# Designing a minibinder for a bacterial DUF86 protein

The target is a bacterial protein containing a DUF86 domain. Its binding site is a largely helical surface, flanked by loops, that mixes hydrophobic and charged side chains.

Target sequence: MPEFYYAKGRISESLGYITKEMEEFESDYSKKTWSDYQSDKKLQKLMDRTVENILTALIEICGTVLTQEGISCESYGDVLKRTGELFSFSDDEQGTLAKLAIQRNRLAHRYLNFRWQVMKFYSDNKTLIQRLVSLMLEMEVKKQEGNS

Starting minibinder, 93 residues: SKKDKRIMKIILRVLRKVLRIMRAILRAARAGEITLDELKEFLKLIDAIGSAINNAHMKVNPDVGEEEWESLMDEAFEVYMDLEMIEEEMESQ

Modelled complex:
Amino acid sequence: MPEFYYAKGRISESLGYITKEMEEFESDYSKKTWSDYQSDKKLQKLMDRTVENILTALIEICGTVLTQEGISCESYGDVLKRTGELFSFSDDEQGTLAKLAIQRNRLAHRYLNFRWQVMKFYSDNKTLIQRLVSLMLEMEVKKQEGNS
Amino acid sequence: SKKDKRIMKIILRVLRKVLRIMRAILRAARAGEITLDELKEFLKLIDAIGSAINNAHMKVNPDVGEEEWESLMDEAFEVYMDLEMIEEEMESQ
Repeated sequence: MPEFYYAKGRISESLGYITKEMEEFESDYSKKTWSDYQSDKKLQKLMDRTVENILTALIEICGTVLTQEGISCESYGDVLKRTGELFSFSDDEQGTLAKLAIQRNRLAHRYLNFRWQVMKFYSDNKTLIQRLVSLMLEMEVKKQEGNS
Repeated sequence: SKKDKRIMKIILRVLRKVLRIMRAILRAARAGEITLDELKEFLKLIDAIGSAINNAHMKVNPDVGEEEWESLMDEAFEVYMDLEMIEEEMESQ
């Protein structure tokens, strides 16, 4: 169920969490290879969980933003795409965001297929996520300035 | 080893065939020629086949073929994601 009401007062805090998790991934895991990933089950769990945490938090905060803007979504898979649309991301970027949202389900279900490809897909598109996070933060700052 | 290299060639041949089938299913899905139930069953089949292929790959240690393996897996992943997006769209209708 795409319900996001109880977290909306903490948008900037949630964006900070996402940023911190992404920095941790970059610091601890971004240089890991397929061989490292394949041979170390603890590393697999840590990398998978970190990306899952980032994507879950991103979906929740984007859903909160869409709710505040009066935009309804048909599914959790639609949330990131619609948020990208709100911030004028290109059609290709919106499609990539939709694909990122789907990968959270794969990580949560622990499917062995494509796990490494999900890590690469996240890593290859982290700049897109960072742009979305930055735009949402900018929106929140402007809302606070308007309430002065 | 020579055995590992031969098994790897078989794995790559199977993966290439699976990828061709996946692309055919994607074209059919985009054309509206398959149902949501059929797409779900196909994705389940691909999951099972993918698991078997991954298990076979983990049991060999060949010096050659790893670049093609990664390339084919990357391509299969892209097609798989496109199929997942169509599944999501069909479920929302």

The binder's third helix makes most of the starting interface. Its M73, A76, F77, Y80, M81 and M85 cover a target patch that includes I102, F114 and F121, while its acidic residues pair with target K99, R106 and K120. Its second helix hydrogen-bonds to target N113.

All structures here are computed, so every effect on binding is a prediction rather than a measurement. Each round mutates the current lead, the best design so far, and is judged against it.

## Round 1

With G to H at position 50 and P to L at position 62, the binder is predicted to hold the target far less firmly. Binder G50, in the second helix, only grazes target N113, and the loop residue P62 has no lasting contact. The variant yields no reliable model of the complex, so contacts cannot explain the loss. The starting design remains the lead.

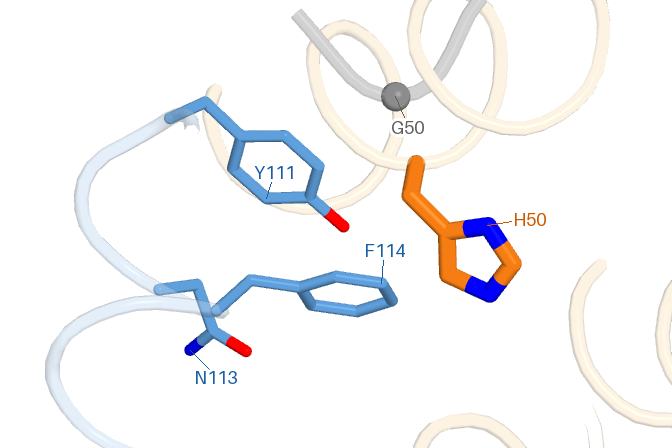
G to H at position 50 near target Y111, N113 and F114, with the old side chain gray, the new one orange and target residues blue. The close-ups each come from a single predicted structure, whose polar contacts are dashed; the description keeps to bonds found in a majority of the models.

## Round 2

Introducing M to W at position 73 and E to D at position 84 greatly impairs predicted binding. Binder W73 keeps methionine's contacts with target F114 and Q117 and adds a hydrogen bond to Q117. The shorter D84 retains the salt bridge to target R106 but no longer reaches I102. Hydrogen bonds from binder S51 and E88 also disappear, suggesting a less snug fit overall. Neither mutation is kept.

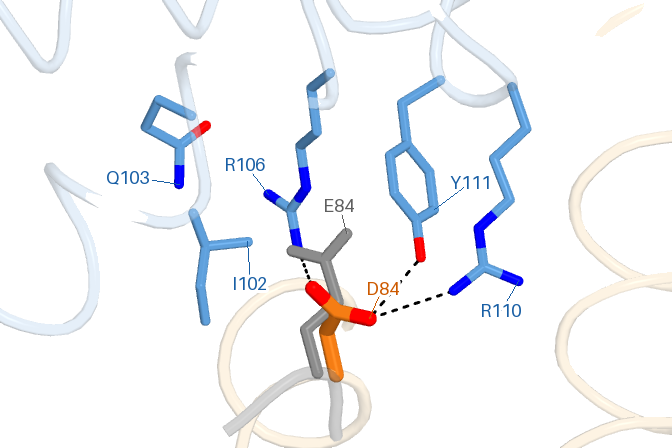
E to D at position 84, with target I102, Q103, R106, R110 and Y111.

## Round 3

With Y to F at position 80 and D to M at position 82, computed binding comes out weaker than for the current lead. Binder F80 lies against target R106 and F114 as tyrosine does. Neutral M82, however, gives up aspartate's salt bridge to target K99 and finds no replacement. That lost charge pair is a plausible cause, though nearby packing on target A98 and I102 also thins. The lead stands.

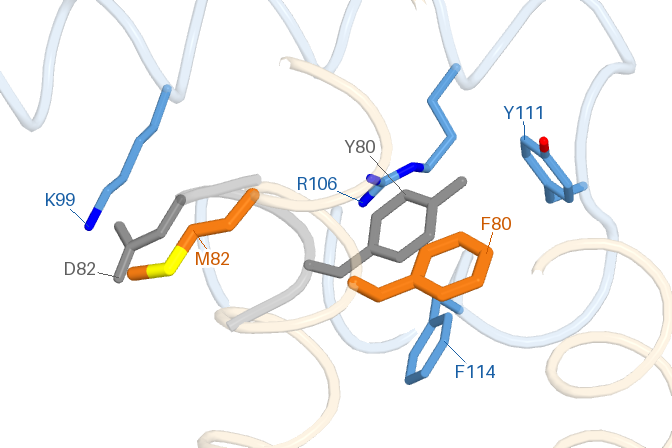
Y to F at position 80 and D to M at position 82, with target K99, R106, Y111 and F114.

## Round 4

Predicted affinity following M to V at position 81 and E to Y at position 88 turns out about unchanged. Binder M81 touches target K99, Q103 and F121, whereas the short valine reaches only K99. Binder Y88 keeps the hydrogen bond to target S75 and trades packing on I102 for S75 and G77. The salt bridge from binder E78 to target K99 is lost. Gains and losses may cancel, and the pair is not adopted.

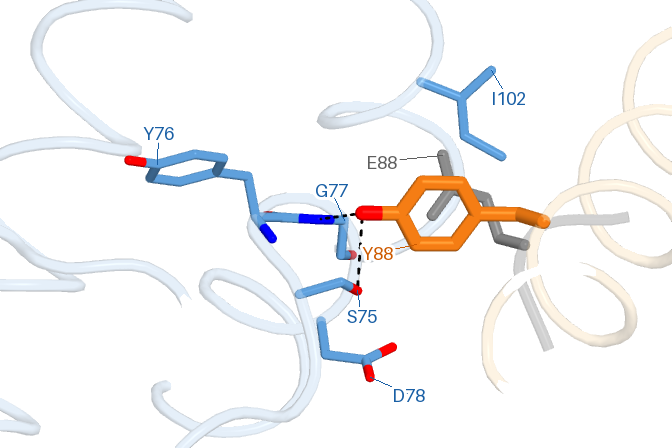
E to Y at position 88, with target S75, Y76, G77, D78 and I102.

## Round 5

For M to L at position 73 with E to D at position 84, the prediction is a large setback. The original binder side chains meet target F114 and Q117, and I102 and R106, respectively. No trustworthy complex emerges to show what their replacements do. D84 has now fared badly twice, but always alongside a change at 73, so either position could be responsible. Both mutations are dropped.

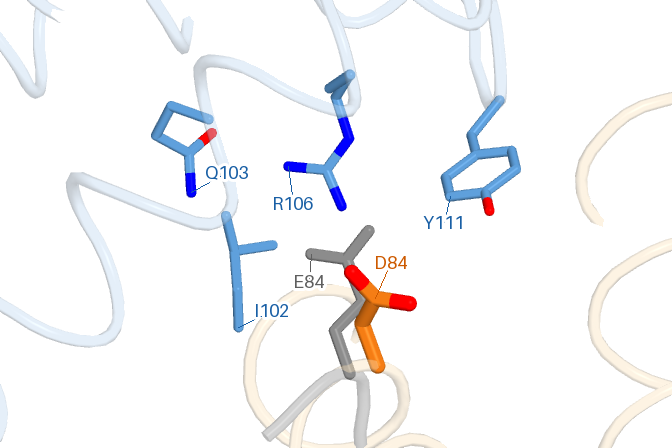
E to D at position 84, with target I102, Q103, R106 and Y111.

## Round 6

Relative to the current lead, A to V at position 76 with E to H at position 84 seems to strongly disfavor complex formation in the model. Binder A76 sits against target F114, where a branched side chain may lack room, and histidine removes the negative charge facing target R106. Both explanations are inferences, since the variant's placement is uncertain. The lead is unchanged.

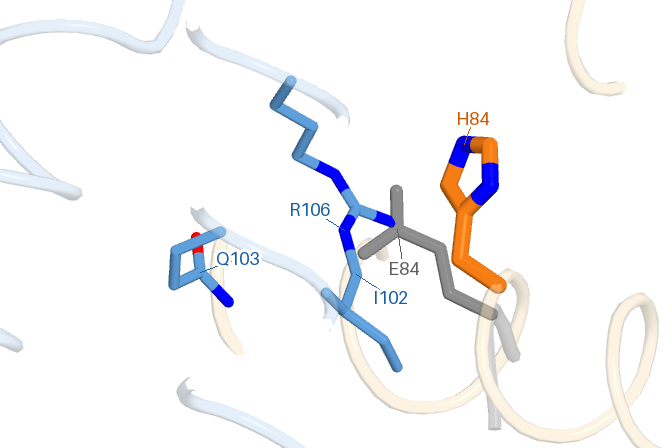
E to H at position 84, with target I102, Q103 and R106.

## Round 7

With F to Y at position 77 and E to D at position 88, the binder is expected to hold the target less firmly. Binder Y77 keeps phenylalanine's contacts with target Q103, F114, Q117, V118 and F121 and adds a hydrogen bond to Q103. Binder D88 still bonds to target S75 but falls short of I102. Burying a hydroxyl may cost more than its bond returns, or the lost packing may matter. Neither mutation is retained.

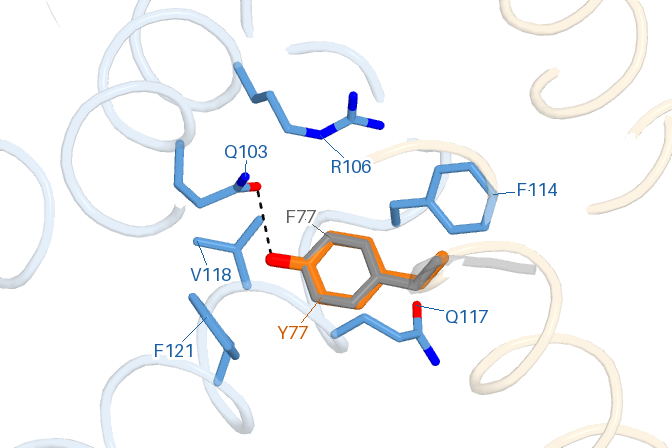
F to Y at position 77, with target Q103, R106, F114, Q117, V118 and F121.

## Round 8

In this binder, G to H at position 50 with M to V at position 81 severely impairs modeled binding. The mutations enlarge the residue beside target N113 and shorten the one lying on target K99, Q103 and F121. No dependable structure results, leaving the cause open. Valine is tolerated in round 4, so its effect may depend on the accompanying mutation. The pair is discarded.

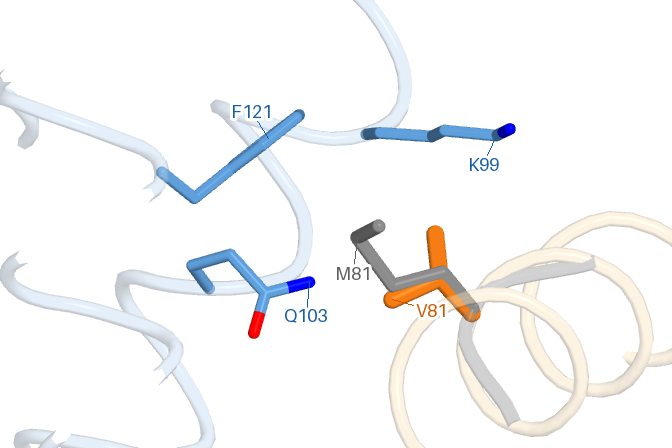
M to V at position 81, overlaid on the earlier design's pose, with target K99, Q103 and F121.

## Round 9

With A to Y at position 76 and E to Q at position 84, predicted binding comes out far weaker than for the current lead. Tyrosine puts a large ring where binder A76 meets target F114. Glutamine has glutamate's length but cannot form its salt bridge to target R106. Crowding and lost charge are both plausible, though there is no reliable complex to check. The lead stays.

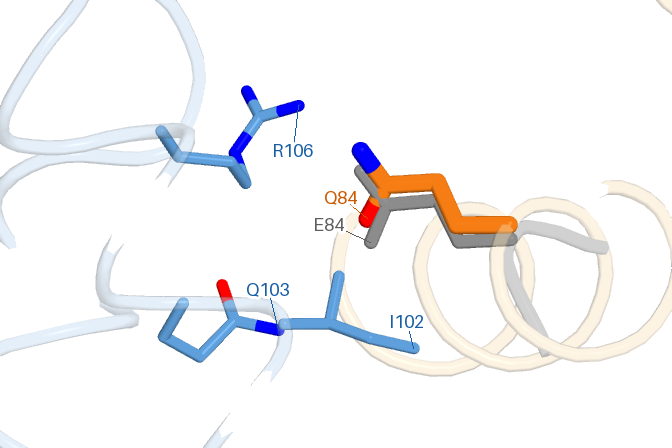
E to Q at position 84, overlaid on the earlier design's pose, with target I102, Q103 and R106.

## Round 10

Computed affinity following F to Y at position 77 and E to L at position 84 turns out lower. Binder Y77 again adds a hydrogen bond to target Q103. Binder L84 rests on target I102 and R106 but forms no salt bridge. Every replacement of E84 has accompanied a decline, suggesting that both its length and charge matter, although none is tested alone. Neither mutation is kept.

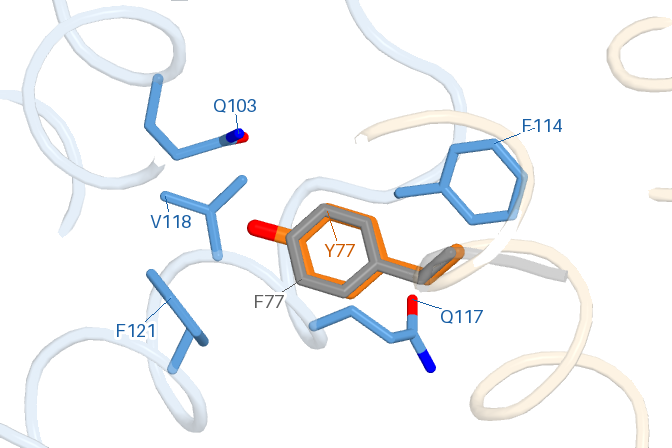
F to Y at position 77, with target Q103, F114, Q117, V118 and F121.

## Round 11

For E to L at position 70 with M to L at position 85, the prediction is a large improvement. Binder E70 hardly reaches target W34, whereas L70 packs against it, and binder E66 now does too. Binder L85 keeps methionine's contacts with target A98, K99 and I102. A nonpolar partner for the tryptophan ring is the likelier source of the gain, but L85 may contribute. Both mutations enter the new lead.

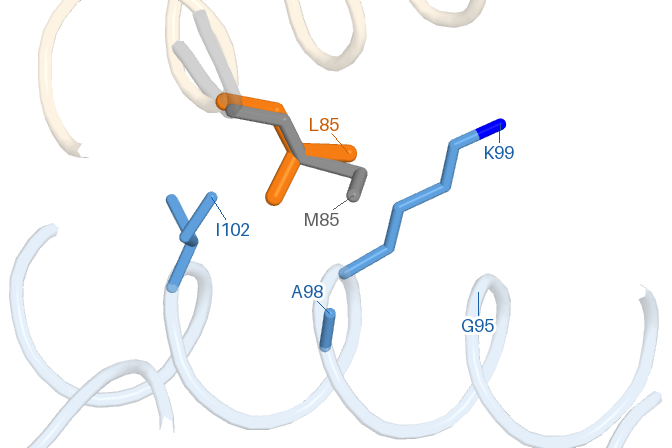
M to L at position 85, with target G95, A98, K99 and I102.

## Round 12

Relative to the current lead, P to L at position 62 with E to K at position 66 seems to favor complex formation in the model. Binder P62 only brushes target Q38, while L62 packs against both Q38 and W34. Binder K66 loses glutamate's hydrogen bond to W34 but still lies along the ring, and binder W69 joins in.

A hydrophobic cluster appears to be growing around target W34, which may explain why L62 fares better here than in round 1. Both mutations are carried forward.

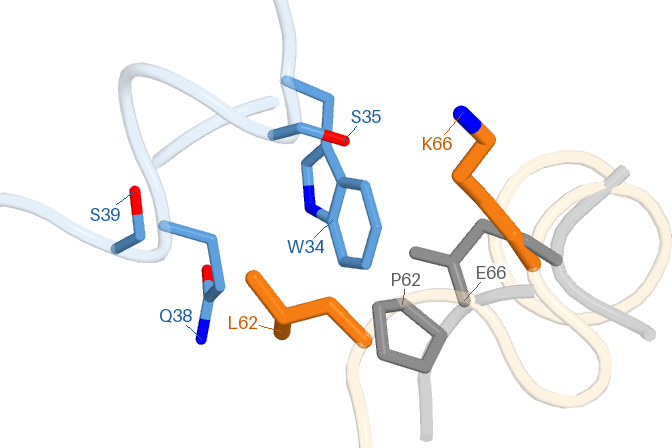
P to L at position 62 and E to K at position 66, with target W34, S35, Q38 and S39.

## Round 13

With K to I at position 66 and M to Y at position 81, the binder is predicted to hold the target much less firmly. Binder I66 still touches target W34, but L62 loses both W34 and Q38. Binder Y81 keeps target K99 and gains I102 while losing Q103 and F121, and Y80 leaves target R106. The rigid ring may fit poorly where methionine can bend, but both regions are disturbed. The lead stands.

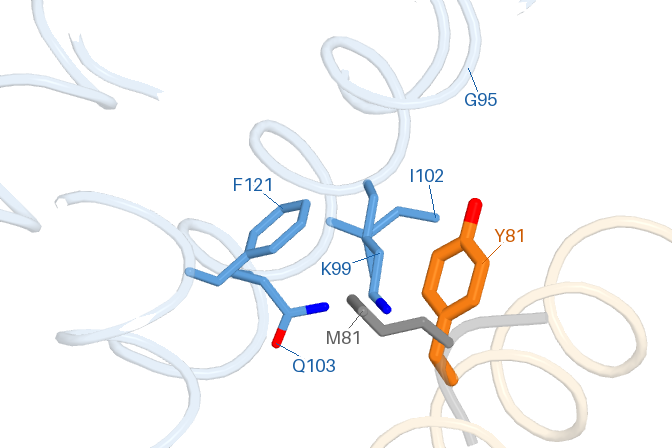
M to Y at position 81, with target G95, K99, I102, Q103 and F121.

## Round 14

Introducing K to F at position 66 and D to N at position 74 greatly impairs predicted binding. Binder F66 packs against target W34 as lysine does, though L62 loses target Q38. Uncharged binder N74 gives up the salt bridge to target K120 and only skims Q117. Losing that charge pair probably contributes, and the ring at 66 may too. Both mutations are dropped.

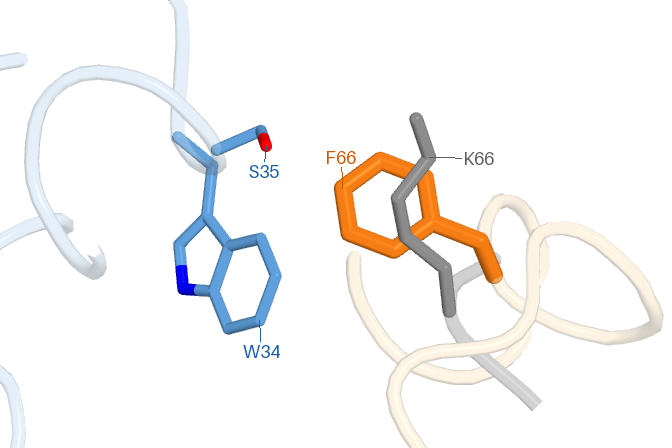
K to F at position 66, with target W34 and S35.

## Round 15

With S to Q at position 51 and E to Y at position 88, computed binding comes out about equal to that of the current lead. Binder Q51 preserves the backbone hydrogen bond to target N113. Binder E88 contacts target G77, while Y88 spreads across S75, G77 and D78, hydrogen-bonding to S75 and the D78 backbone. As in round 4, a pair containing Y88 brings new contacts without a clear benefit. It is not adopted.

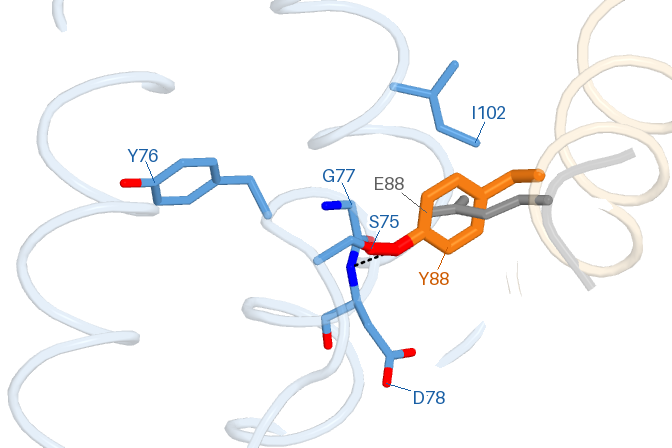
E to Y at position 88, with target S75, Y76, G77, D78 and I102.

## Round 16

Predicted affinity following L to M at position 62 and K to W at position 66 turns out lower. Binder M62 keeps leucine's contacts with target W34 and Q38, and W66 keeps lysine's with W34, so the contacts do not explain the decline. All the hydrophobic replacements of K66 have accompanied losses, hinting that a flexible chain with a polar tip suits this spot. The lead is unchanged.

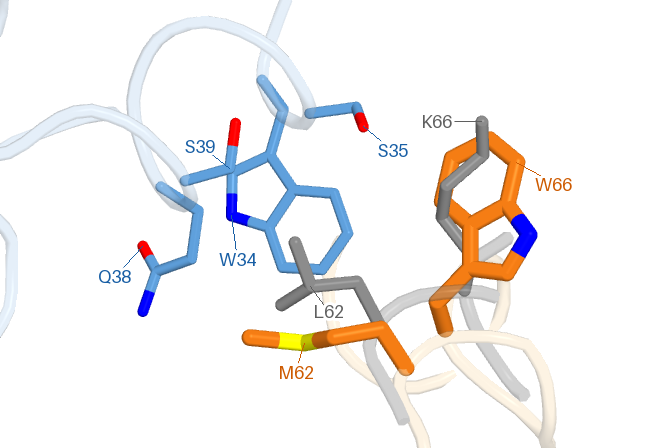
L to M at position 62 and K to W at position 66, with target W34, S35, Q38 and S39.

## Round 17

For G to H at position 50 with M to S at position 58, the prediction is an improvement. Binder H50 packs against target N113 and F114, apparently filling space that glycine leaves empty. Binder M58 has only a marginal contact with target Q38, and S58 has no stable one. Elsewhere, binder E84 gains a hydrogen bond to target Q103, while N54 loses one to the target N113 backbone.

H50 also appears in the large losses of rounds 1 and 8. Its value may depend on the added support around target W34, or on S58. Both mutations join the lead.

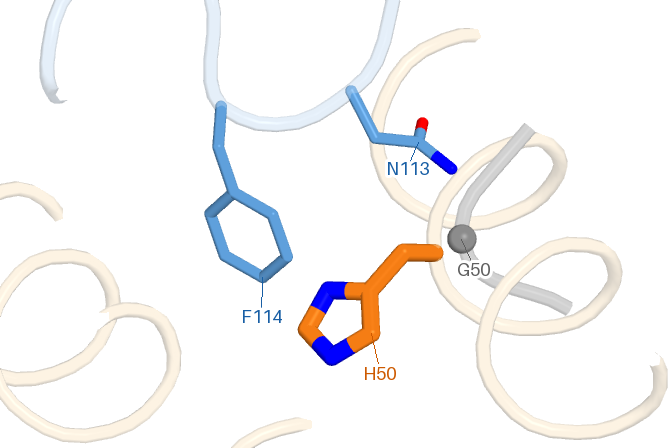
G to H at position 50, with target N113 and F114.

## Round 18

Relative to the current lead, L to Q at position 70 with M to F at position 81 seems to strongly disfavor complex formation in the model. Binder Q70 still touches target W34 but offers it a more polar surface. Binder F81 adds target I102 to methionine's contacts, while E84 loses its bond to target Q103. A poorer partner for W34 would fit round 11, and an awkward ring at 81 would fit round 13. Neither mutation is kept.

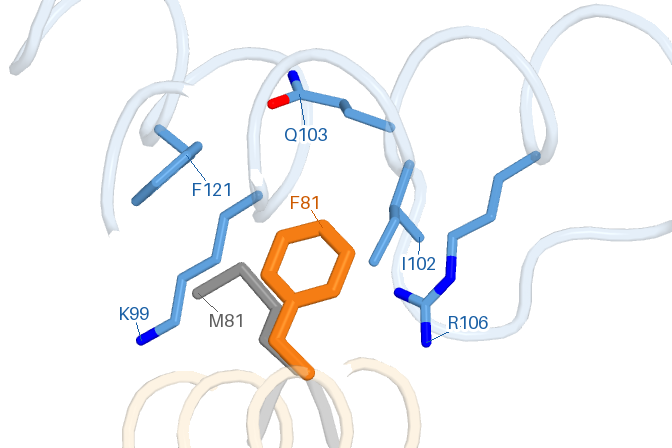
M to F at position 81, with target K99, I102, Q103, R106 and F121.

## The final design

The best design is the lead from round 17, which combines H50, S58, L62, K66, L70 and L85. Its interface is modeled with confidence, and it is predicted to bind far better than the starting design.

Final sequence: SKKDKRIMKIILRVLRKVLRIMRAILRAARAGEITLDELKEFLKLIDAIHSAINNAHSKVNLDVGKEEWLSLMDEAFEVYMDLELIEEEMESQ

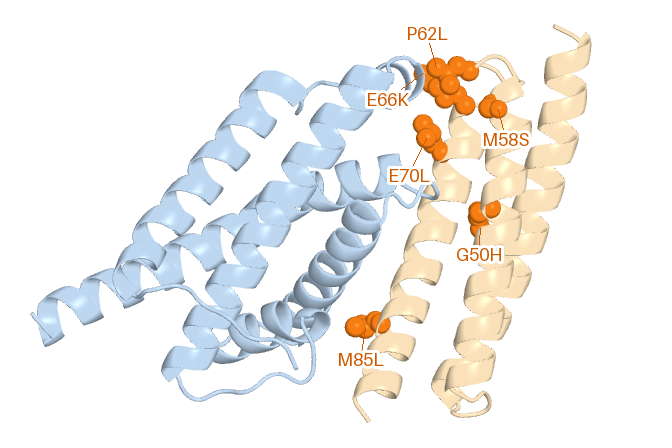
The whole final complex, with the target pale blue, the binder pale orange and side chains that differ from the start as orange spheres.

## What this target wants from a binder

Because the mutations come in pairs, preferences at single positions are inferences. The predictions favor enclosing target W34, here with binder H57, L62, K66, W69 and L70. Leucine suits positions 62 and 70, while lysine at 66 can both lie along the ring and hydrogen-bond to target S35.

Across the central patch, they favor phenylalanine at binder position 77, methionine at 73 and 81, a small alanine at 76, and Y80 against target R106 and F114. Binder L85 covers target I102. Acidic side chains should face the target's basic ones: binder D74 with K120, D82 with K99, and the long E84 with R106.

In the binder's second helix, D47, S51 and N54 hydrogen-bond to target N113, and H50 is favored in the later design, with W34 covered and serine at 58. Positions 51 and 88 tolerate glutamine and tyrosine without a clear gain.

The predictions argue against neutralizing the salt-bridging acids, shortening E84, enlarging A76, adding a hydroxyl at 77, or placing aromatic rings at 81 or bulky hydrophobic residues at 66.